The target is a DUF7768 domain-containing protein from unclassified Caudoviricetes.

Target sequence: MKLVIIESPFAASETHTVEQHIEYARQCMRDSLMRGESPYASHLLYTQEGILDDLSPSERKMGIEAGFKWRDVSELTVFYVDHGYSSGMQLGLQDCINKRKPYEIRKILGE

Starting nanobody, numbered sequentially along its chain: EVQLVESGGGLVKPGGSLRLSCAASGRSLSDYVTAWFRQAPGKEREFVSAISYLERIKYADSVKGRFTISRDNAKNSLYLQMNSLRAEDTAVYYCAAVDFESRDTTLADADYWGQGTLVTVSS

Modelled complex:
Amino acid sequence: MKLVIIESPFAASETHTVEQHIEYARQCMRDSLMRGESPYASHLLYTQEGILDDLSPSERKMGIEAGFKWRDVSELTVFYVDHGYSSGMQLGLQDCINKRKPYEIRKILGE
Amino acid sequence: EVQLVESGGGLVKPGGSLRLSCAASGRSLSDYVTAWFRQAPGKEREFVSAISYLERIKYADSVKGRFTISRDNAKNSLYLQMNSLRAEDTAVYYCAAVDFESRDTTLADADYWGQGTLVTVSS
Repeated sequence: MKLVIIESPFAASETHTVEQHIEYARQCMRDSLMRGESPYASHLLYTQEGILDDLSPSERKMGIEAGFKWRDVSELTVFYVDHGYSSGMQLGLQDCINKRKPYEIRKILGE
Repeated sequence: EVQLVESGGGLVKPGGSLRLSCAASGRSLSDYVTAWFRQAPGKEREFVSAISYLERIKYADSVKGRFTISRDNAKNSLYLQMNSLRAEDTAVYYCAAVDFESRDTTLADADYWGQGTLVTVSS
């Protein structure tokens, strides 16, 4: 069972709300679990009320850095791209490249 | 690197309303904590309202119930609806954005500021 980092959008975009991105991320978690993977999605965890103050720039940075630390011990990063790449996903992709960590691209909608 | 331009300021009577706009270019505002500040003559700049990248909102106590912040991600714009205006609301209003890459930054020390728009509340 591989330890997998899940990358998907969270912040609102021109086309999707935060709630729509949360629902999509849950579907991505399910997809990964059904493949026999052990998925971790920091953007679903650290963004819950009471964990970090998202009006604090330093706490937002802290959450992103903490999430990236999990990639150091992961076996795979998976980008779920049905709604494209968010700016957060672009940072995650660059982290994969910098650390020379393997990644996959997946779509789960429309099939 | 985001550029911010405020508009919508002007002269209004007490009890009136104004809507301020802040148009952004360069990068999407949805990736920032974005805020309104104001500075009255002879006073320090003060916090008015902020909206986070998760769309959570905070207001200064002095404006709660009268002002409403919003952000339109499709237009890459931040708004401040100001109702029930009073003379003490007279100030230059500034739009600000704080990047996640900022170190040791509070909202008051944001890296990106607009030039300001003047709101005058006078009889």

Nothing here is measured in the laboratory: all structures and effects on binding are a model's predictions.

What does S52→R, in the binder's CDR2, do to the starting design?

The variant scores below the start, which remains the baseline. Binder S52 hydrogen-bonds to target D54 and sits against both that residue and L55. With arginine, the model cannot place the binder reliably. A positive charge might seem to suit an aspartate, but the space is probably too tight for so long a side chain.

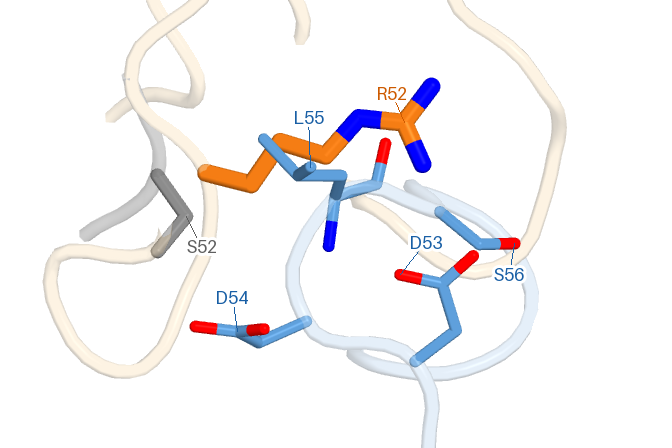
S52→R laid onto the earlier pose, with the old side chain gray, the new one orange, and target D53, D54, L55 and S56 blue. These views use one predicted model apiece and draw its polar contacts as dashes; the description keeps to bonds found in a majority of the models.

How does D31→E/K58→R fare, preserving a charge in each of CDR1 and CDR2?

It scores above the start and becomes the baseline. Binder E31 keeps the aspartate's backbone hydrogen bond to target R60 and its hydrogen bond to S87. Binder R58 lies against target L55, as the lysine does, and adds a salt bridge to D53. That bridge is a plausible source of the gain, though neither replacement is tested alone.

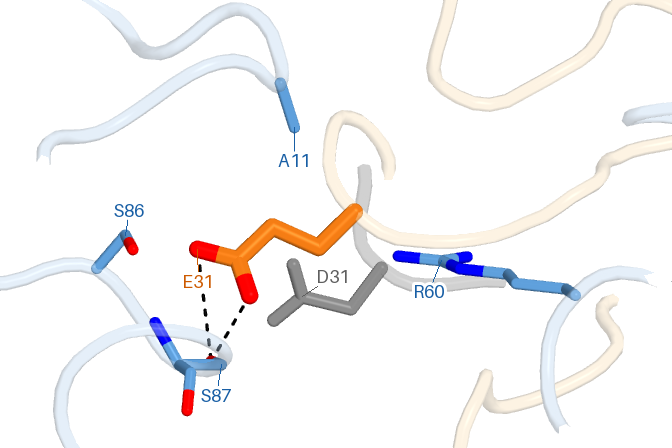
D31→E beside target A11, R60, S86 and S87.

What if aromatic rings enter CDR1 and CDR3 through V33→Y/E101→F?

By the model, binding becomes less likely. Binder position 33 extends its reach from target L55 to P57 and R60, and position 101 from L91 to I64, S87 and G88. Meanwhile, binder F100 loses contact with target S87. The rings may crowd their neighbours, so touching more surface need not mean a better fit.

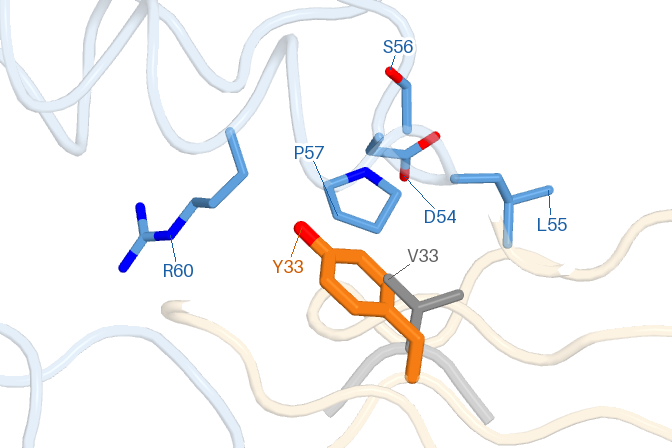
V33→Y with target D54, L55, P57 and R60.

How does asparagine compare with serine in S52→N?

It scores far below the baseline. No dependable pose emerges to show what becomes of the serine's hydrogen bond to target D54. Asparagine is polar and only modestly larger, which suggests that this position needs a particular size and bonding geometry as well as polarity.

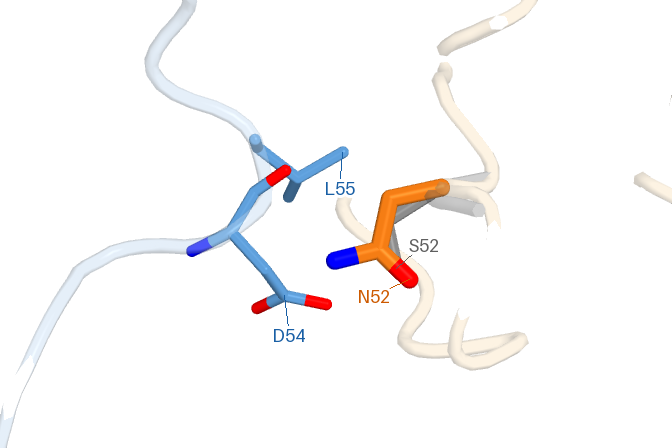
S52→N overlaid on the earlier pose, near target D54 and L55.

What follows from S52→H/E55→I, both in CDR2?

This pair scores far below the baseline. Binder S52 normally bonds to target D54, and binder E55 rests on target V18, but the variant's placement is too uncertain to read. Histidine fits the pattern of oversized side chains at 52, although the isoleucine may share the blame.

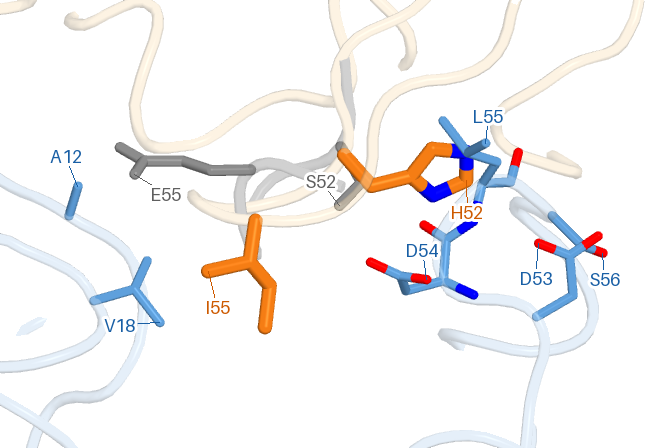
S52→H/E55→I overlaid on the earlier pose, with target A12, V18, D54 and L55.

Where does a pair of methionines, L54→M/E55→M, leave the design?

It is much less likely to bind, by the model. In the baseline, binder L54 nestles against target F10, T47 and D54, while binder E55 meets target V18. The variant yields no trustworthy pose. Flexible methionine may fill the leucine's space poorly, but that cannot be separated from the loss of the glutamate.

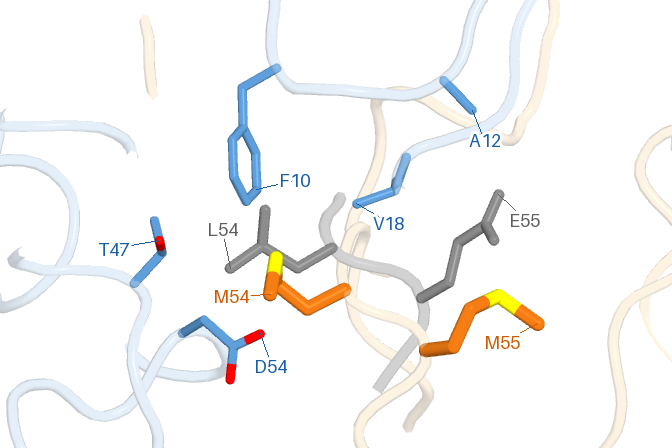
L54→M/E55→M among target F10, A12, V18, T47 and D54.

What is the effect of I51→M, near the start of CDR2?

The variant scores about level with the baseline and is not carried forward. Either side chain only grazes target L55, so exchanging one hydrophobic residue for another here probably leaves the interface much as it is.

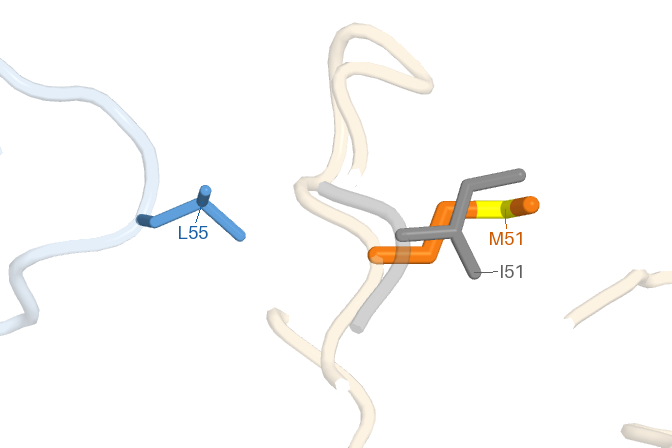
I51→M next to target L55.

How does CDR3 respond to a proline, T105→P?

The design scores below the baseline. Binder T105 scarcely reaches target S58, whereas the proline settles against P57 and K61, and binder F100 loses touch with target S87. Proline restricts the backbone and may reshape the loop at a cost that outweighs its new contacts.

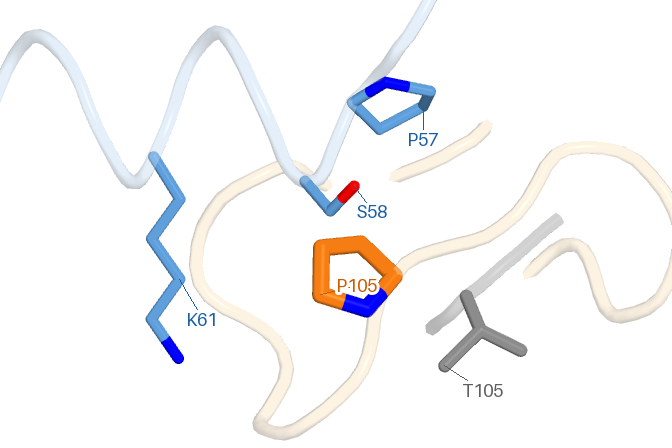
T105→P near target P57, S58 and K61, with the old binder laid onto the new pose.

What happens with threonine in both CDR2 and CDR3, S52→T/D104→T?

Predicted binding is about unchanged, and the baseline stays. Binder T52 preserves the hydrogen bond to target D54 and the fit against D54 and L55, while position 104 remains peripheral. Binder V33, Y53 and R56 lose packing against target L55, A11 and D54, respectively, without an evident net penalty. A small side chain bearing a hydroxyl appears to be what position 52 needs.

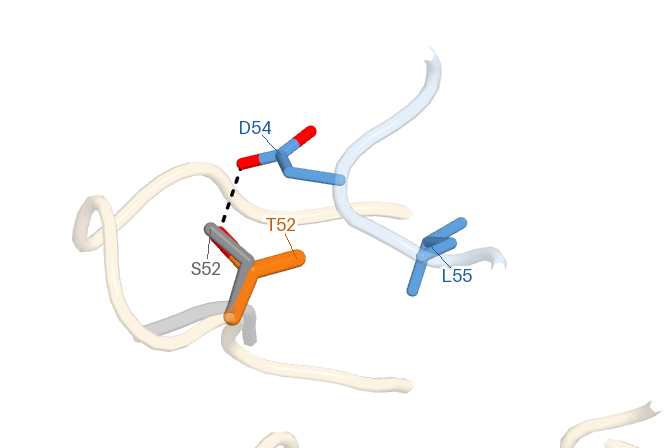
S52→T beside target D54 and L55.

How does V33→I/Y53→W, enlarging a side chain in each of CDR1 and CDR2, compare?

It scores above the baseline, and both replacements are kept. Binder I33 retains target L55 and also reaches P57. At binder position 53, tyrosine contacts target A11, D54 and R60, whereas tryptophan contacts F10, T47 and R60. Both may cover nonpolar surface more fully, but this step does not tell their contributions apart.

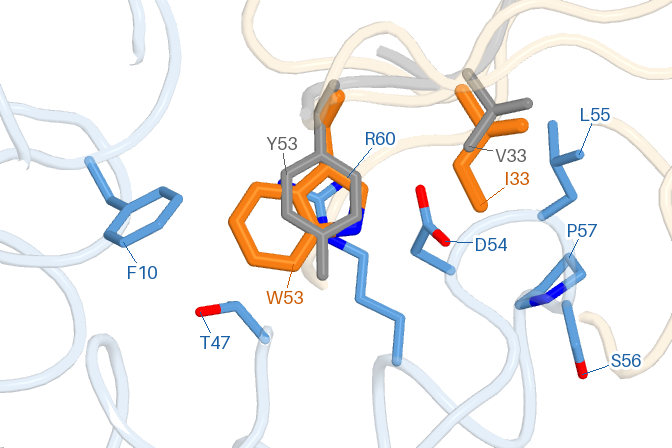
V33→I/Y53→W with target F10, T47, L55, P57 and R60.

What comes of trading a CDR1 ring for an acid, Y32→D?

The model rates this variant more likely to bind, making it the new baseline. Old and new residues alike only brush target R60, so direct contact explains little. Neighbouring binder E31 does gain contact with target A11. A small shift of the loop, or longer-range attraction between the aspartate and R60, could account for the result.

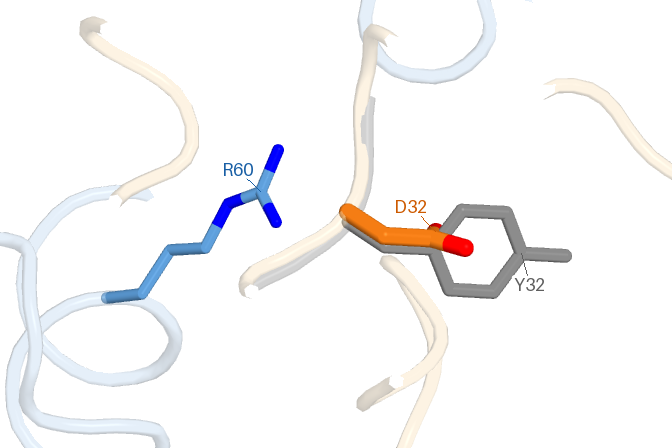
Y32→D near target R60.

What does F100→P/T105→P do in CDR3?

It scores below the baseline. Binder F100 lies against target S87 and L91, and P100 gives these up for R60. Binder P105 again meets target P57 and K61. Elsewhere, binder E31 gains contact with target S86, and binder R103 a backbone hydrogen bond to target K61. These additions apparently fail to offset a stiffer loop or the lost hydrophobic contact with L91.

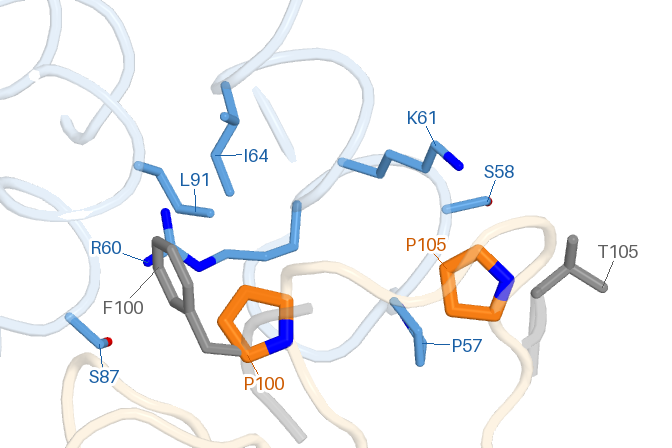
F100→P/T105→P with target P57, R60, K61, S87 and L91.

And what about F100→L/D104→N in the same loop?

This version scores above the baseline and takes its place. Binder L100 keeps target S87 and L91 and adds R60 and I64, while position 104 stays at the fringe of target P57 and S58. The contacts suggest that branched leucine fits this helical surface better than a flat ring, though removing the charge at 104 may also help.

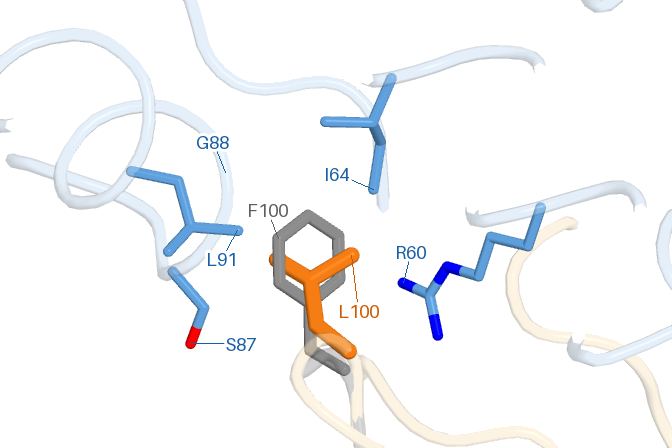
F100→L among target R60, I64, S87, G88 and L91.

How does the design fare with W53→D/T105→N, in CDR2 and CDR3?

It is far less likely to bind, by the model. In the current baseline, binder W53 lies across target T47, D54 and R60. The aspartate forms a salt bridge with R60 but gives up T47 and brings a negative charge close to target D54. Binder E31 also loses target A11 and its backbone bond to R60, and binder L100 loses target S87. Position 105 keeps its contact with target S58, so repulsion and the missing ring are the likelier causes, though neither is isolated.

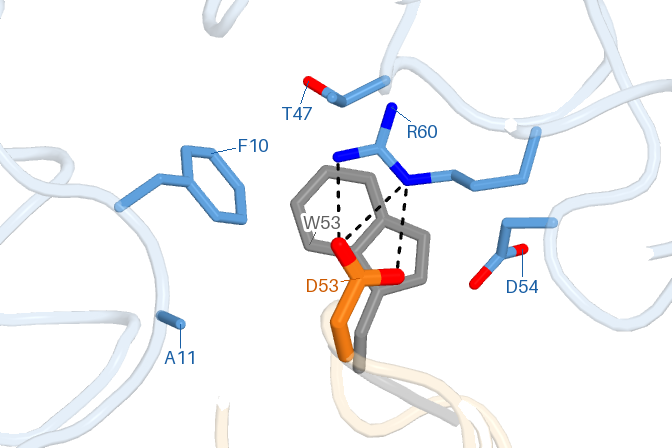
W53→D with target F10, A11, T47, D54 and R60.

What results from pairing CDR2 and CDR3 replacements in R56→Q/L107→F?

The variant scores far below the baseline. Binder R56 makes a salt bridge with target D54 and a hydrogen bond to the backbone of T47. Glutamine still touches D54 but makes neither bond. At binder position 107, both residues only skim target L55 and P57. The lost bonds offer a ready explanation, yet the phenylalanine may contribute too.

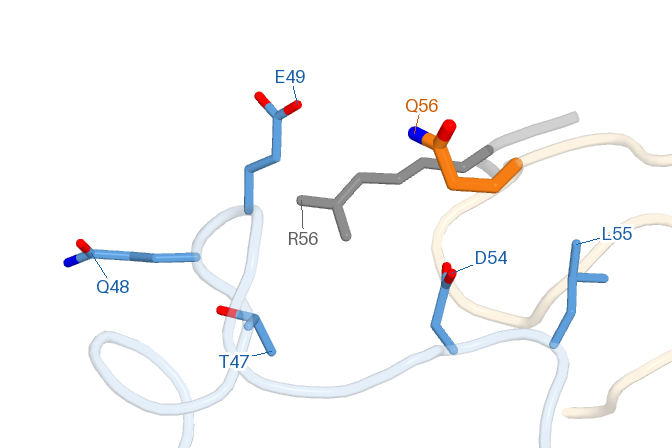
R56→Q near target T47, Q48, E49, D54 and L55.

What does L107→R do on its own?

By the model, it makes binding far less likely. The arginine hardly meets target P57, so its own contacts do not explain the drop. Farther away, binder E31 loses its backbone bond to target R60, and binder L100 trades target I64 and S87 for P57. The leucine may support the shape of CDR3, a role that phenylalanine could also disturb in the previous step.

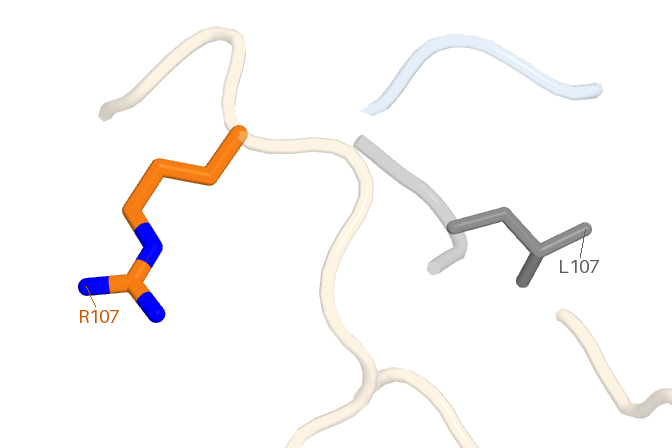
L107→R with the old binder laid onto the new pose, and no target residue near enough to draw.

How does I33→D/I51→V, in CDR1 and CDR2, rank?

It scores below the baseline. Binder D33 keeps contact with target L55 but loses P57, while position 51 remains marginal. New contacts from binder A50 to target L55 and from binder W53 to target A11 do not rescue it. A charge facing this nonpolar patch is the more probable culprit.

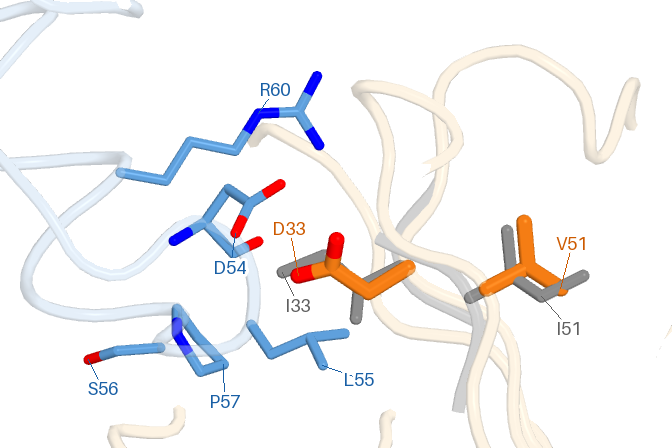
I33→D/I51→V beside target D54, L55, P57 and R60.

What happens when E31→S/W53→Y puts smaller side chains in those same loops?

The design scores below the baseline. Binder S31 keeps the backbone hydrogen bond to target R60 but loses the glutamate's contact with A11 and its bonds to the side chain and backbone of S87. Binder Y53 retains target D54 and R60 but not T47. Both seem to lack reach, and either could lower the ranking.

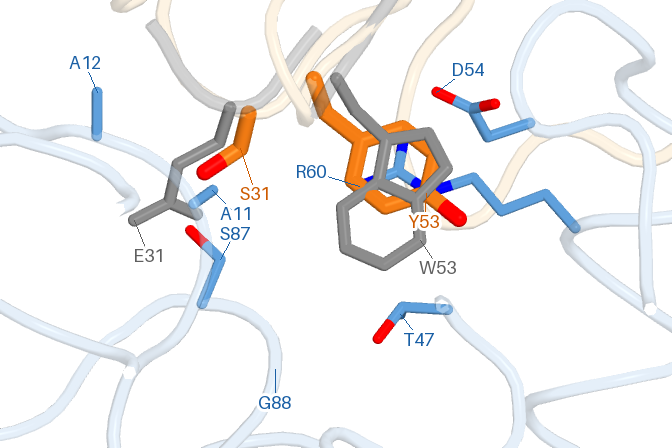
E31→S/W53→Y with target A11, T47, D54, R60 and S87.

The best design of the series carries D31→E/Y32→D/V33→I/Y53→W/K58→R/F100→L/D104→N. It scores far above the start, and its interface is predicted with confidence.

Final sequence: EVQLVESGGGLVKPGGSLRLSCAASGRSLSEDITAWFRQAPGKEREFVSAISWLERIRYADSVKGRFTISRDNAKNSLYLQMNSLRAEDTAVYYCAAVDLESRNTTLADADYWGQGTLVTVSS

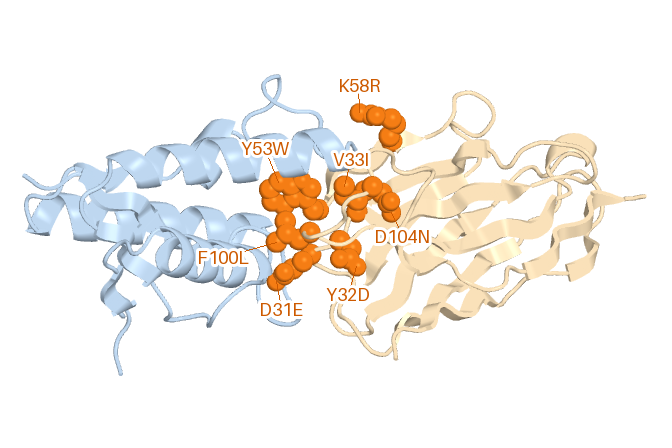
The whole final complex, with the target pale blue, the binder pale orange, and side chains that differ from the start as orange spheres.

The predictions favor a binder whose CDR2 closely matches the target loop at D53, D54 and L55. Binder position 52 needs a small hydroxyl side chain, serine or threonine, to bond with target D54, while arginines at 56 and 58 pair with the aspartates. Binder W53 and L54 supply a broad ring and a branched hydrophobe around target T47, R60 and F10.

In CDR1, the model prefers designs with a glutamate at 31 that reaches target S87, an aspartate at 32, and an isoleucine at 33 over target L55 and P57. In CDR3, it favors leucine at 100, against target I64 and L91, and leucine at 107 despite its slight contact. Several of these preferences rest on paired replacements and are less certain individually.

The predictions argue against anything larger than threonine at binder position 52, proline at 105 and arginine at 107. More tentatively, they disfavor aspartate at 33 or 53, aromatic rings at 33 and 101 together, and paired methionines at 54 and 55. Added contacts tend to score well only when the existing fit around target D54, R60 and S87 survives.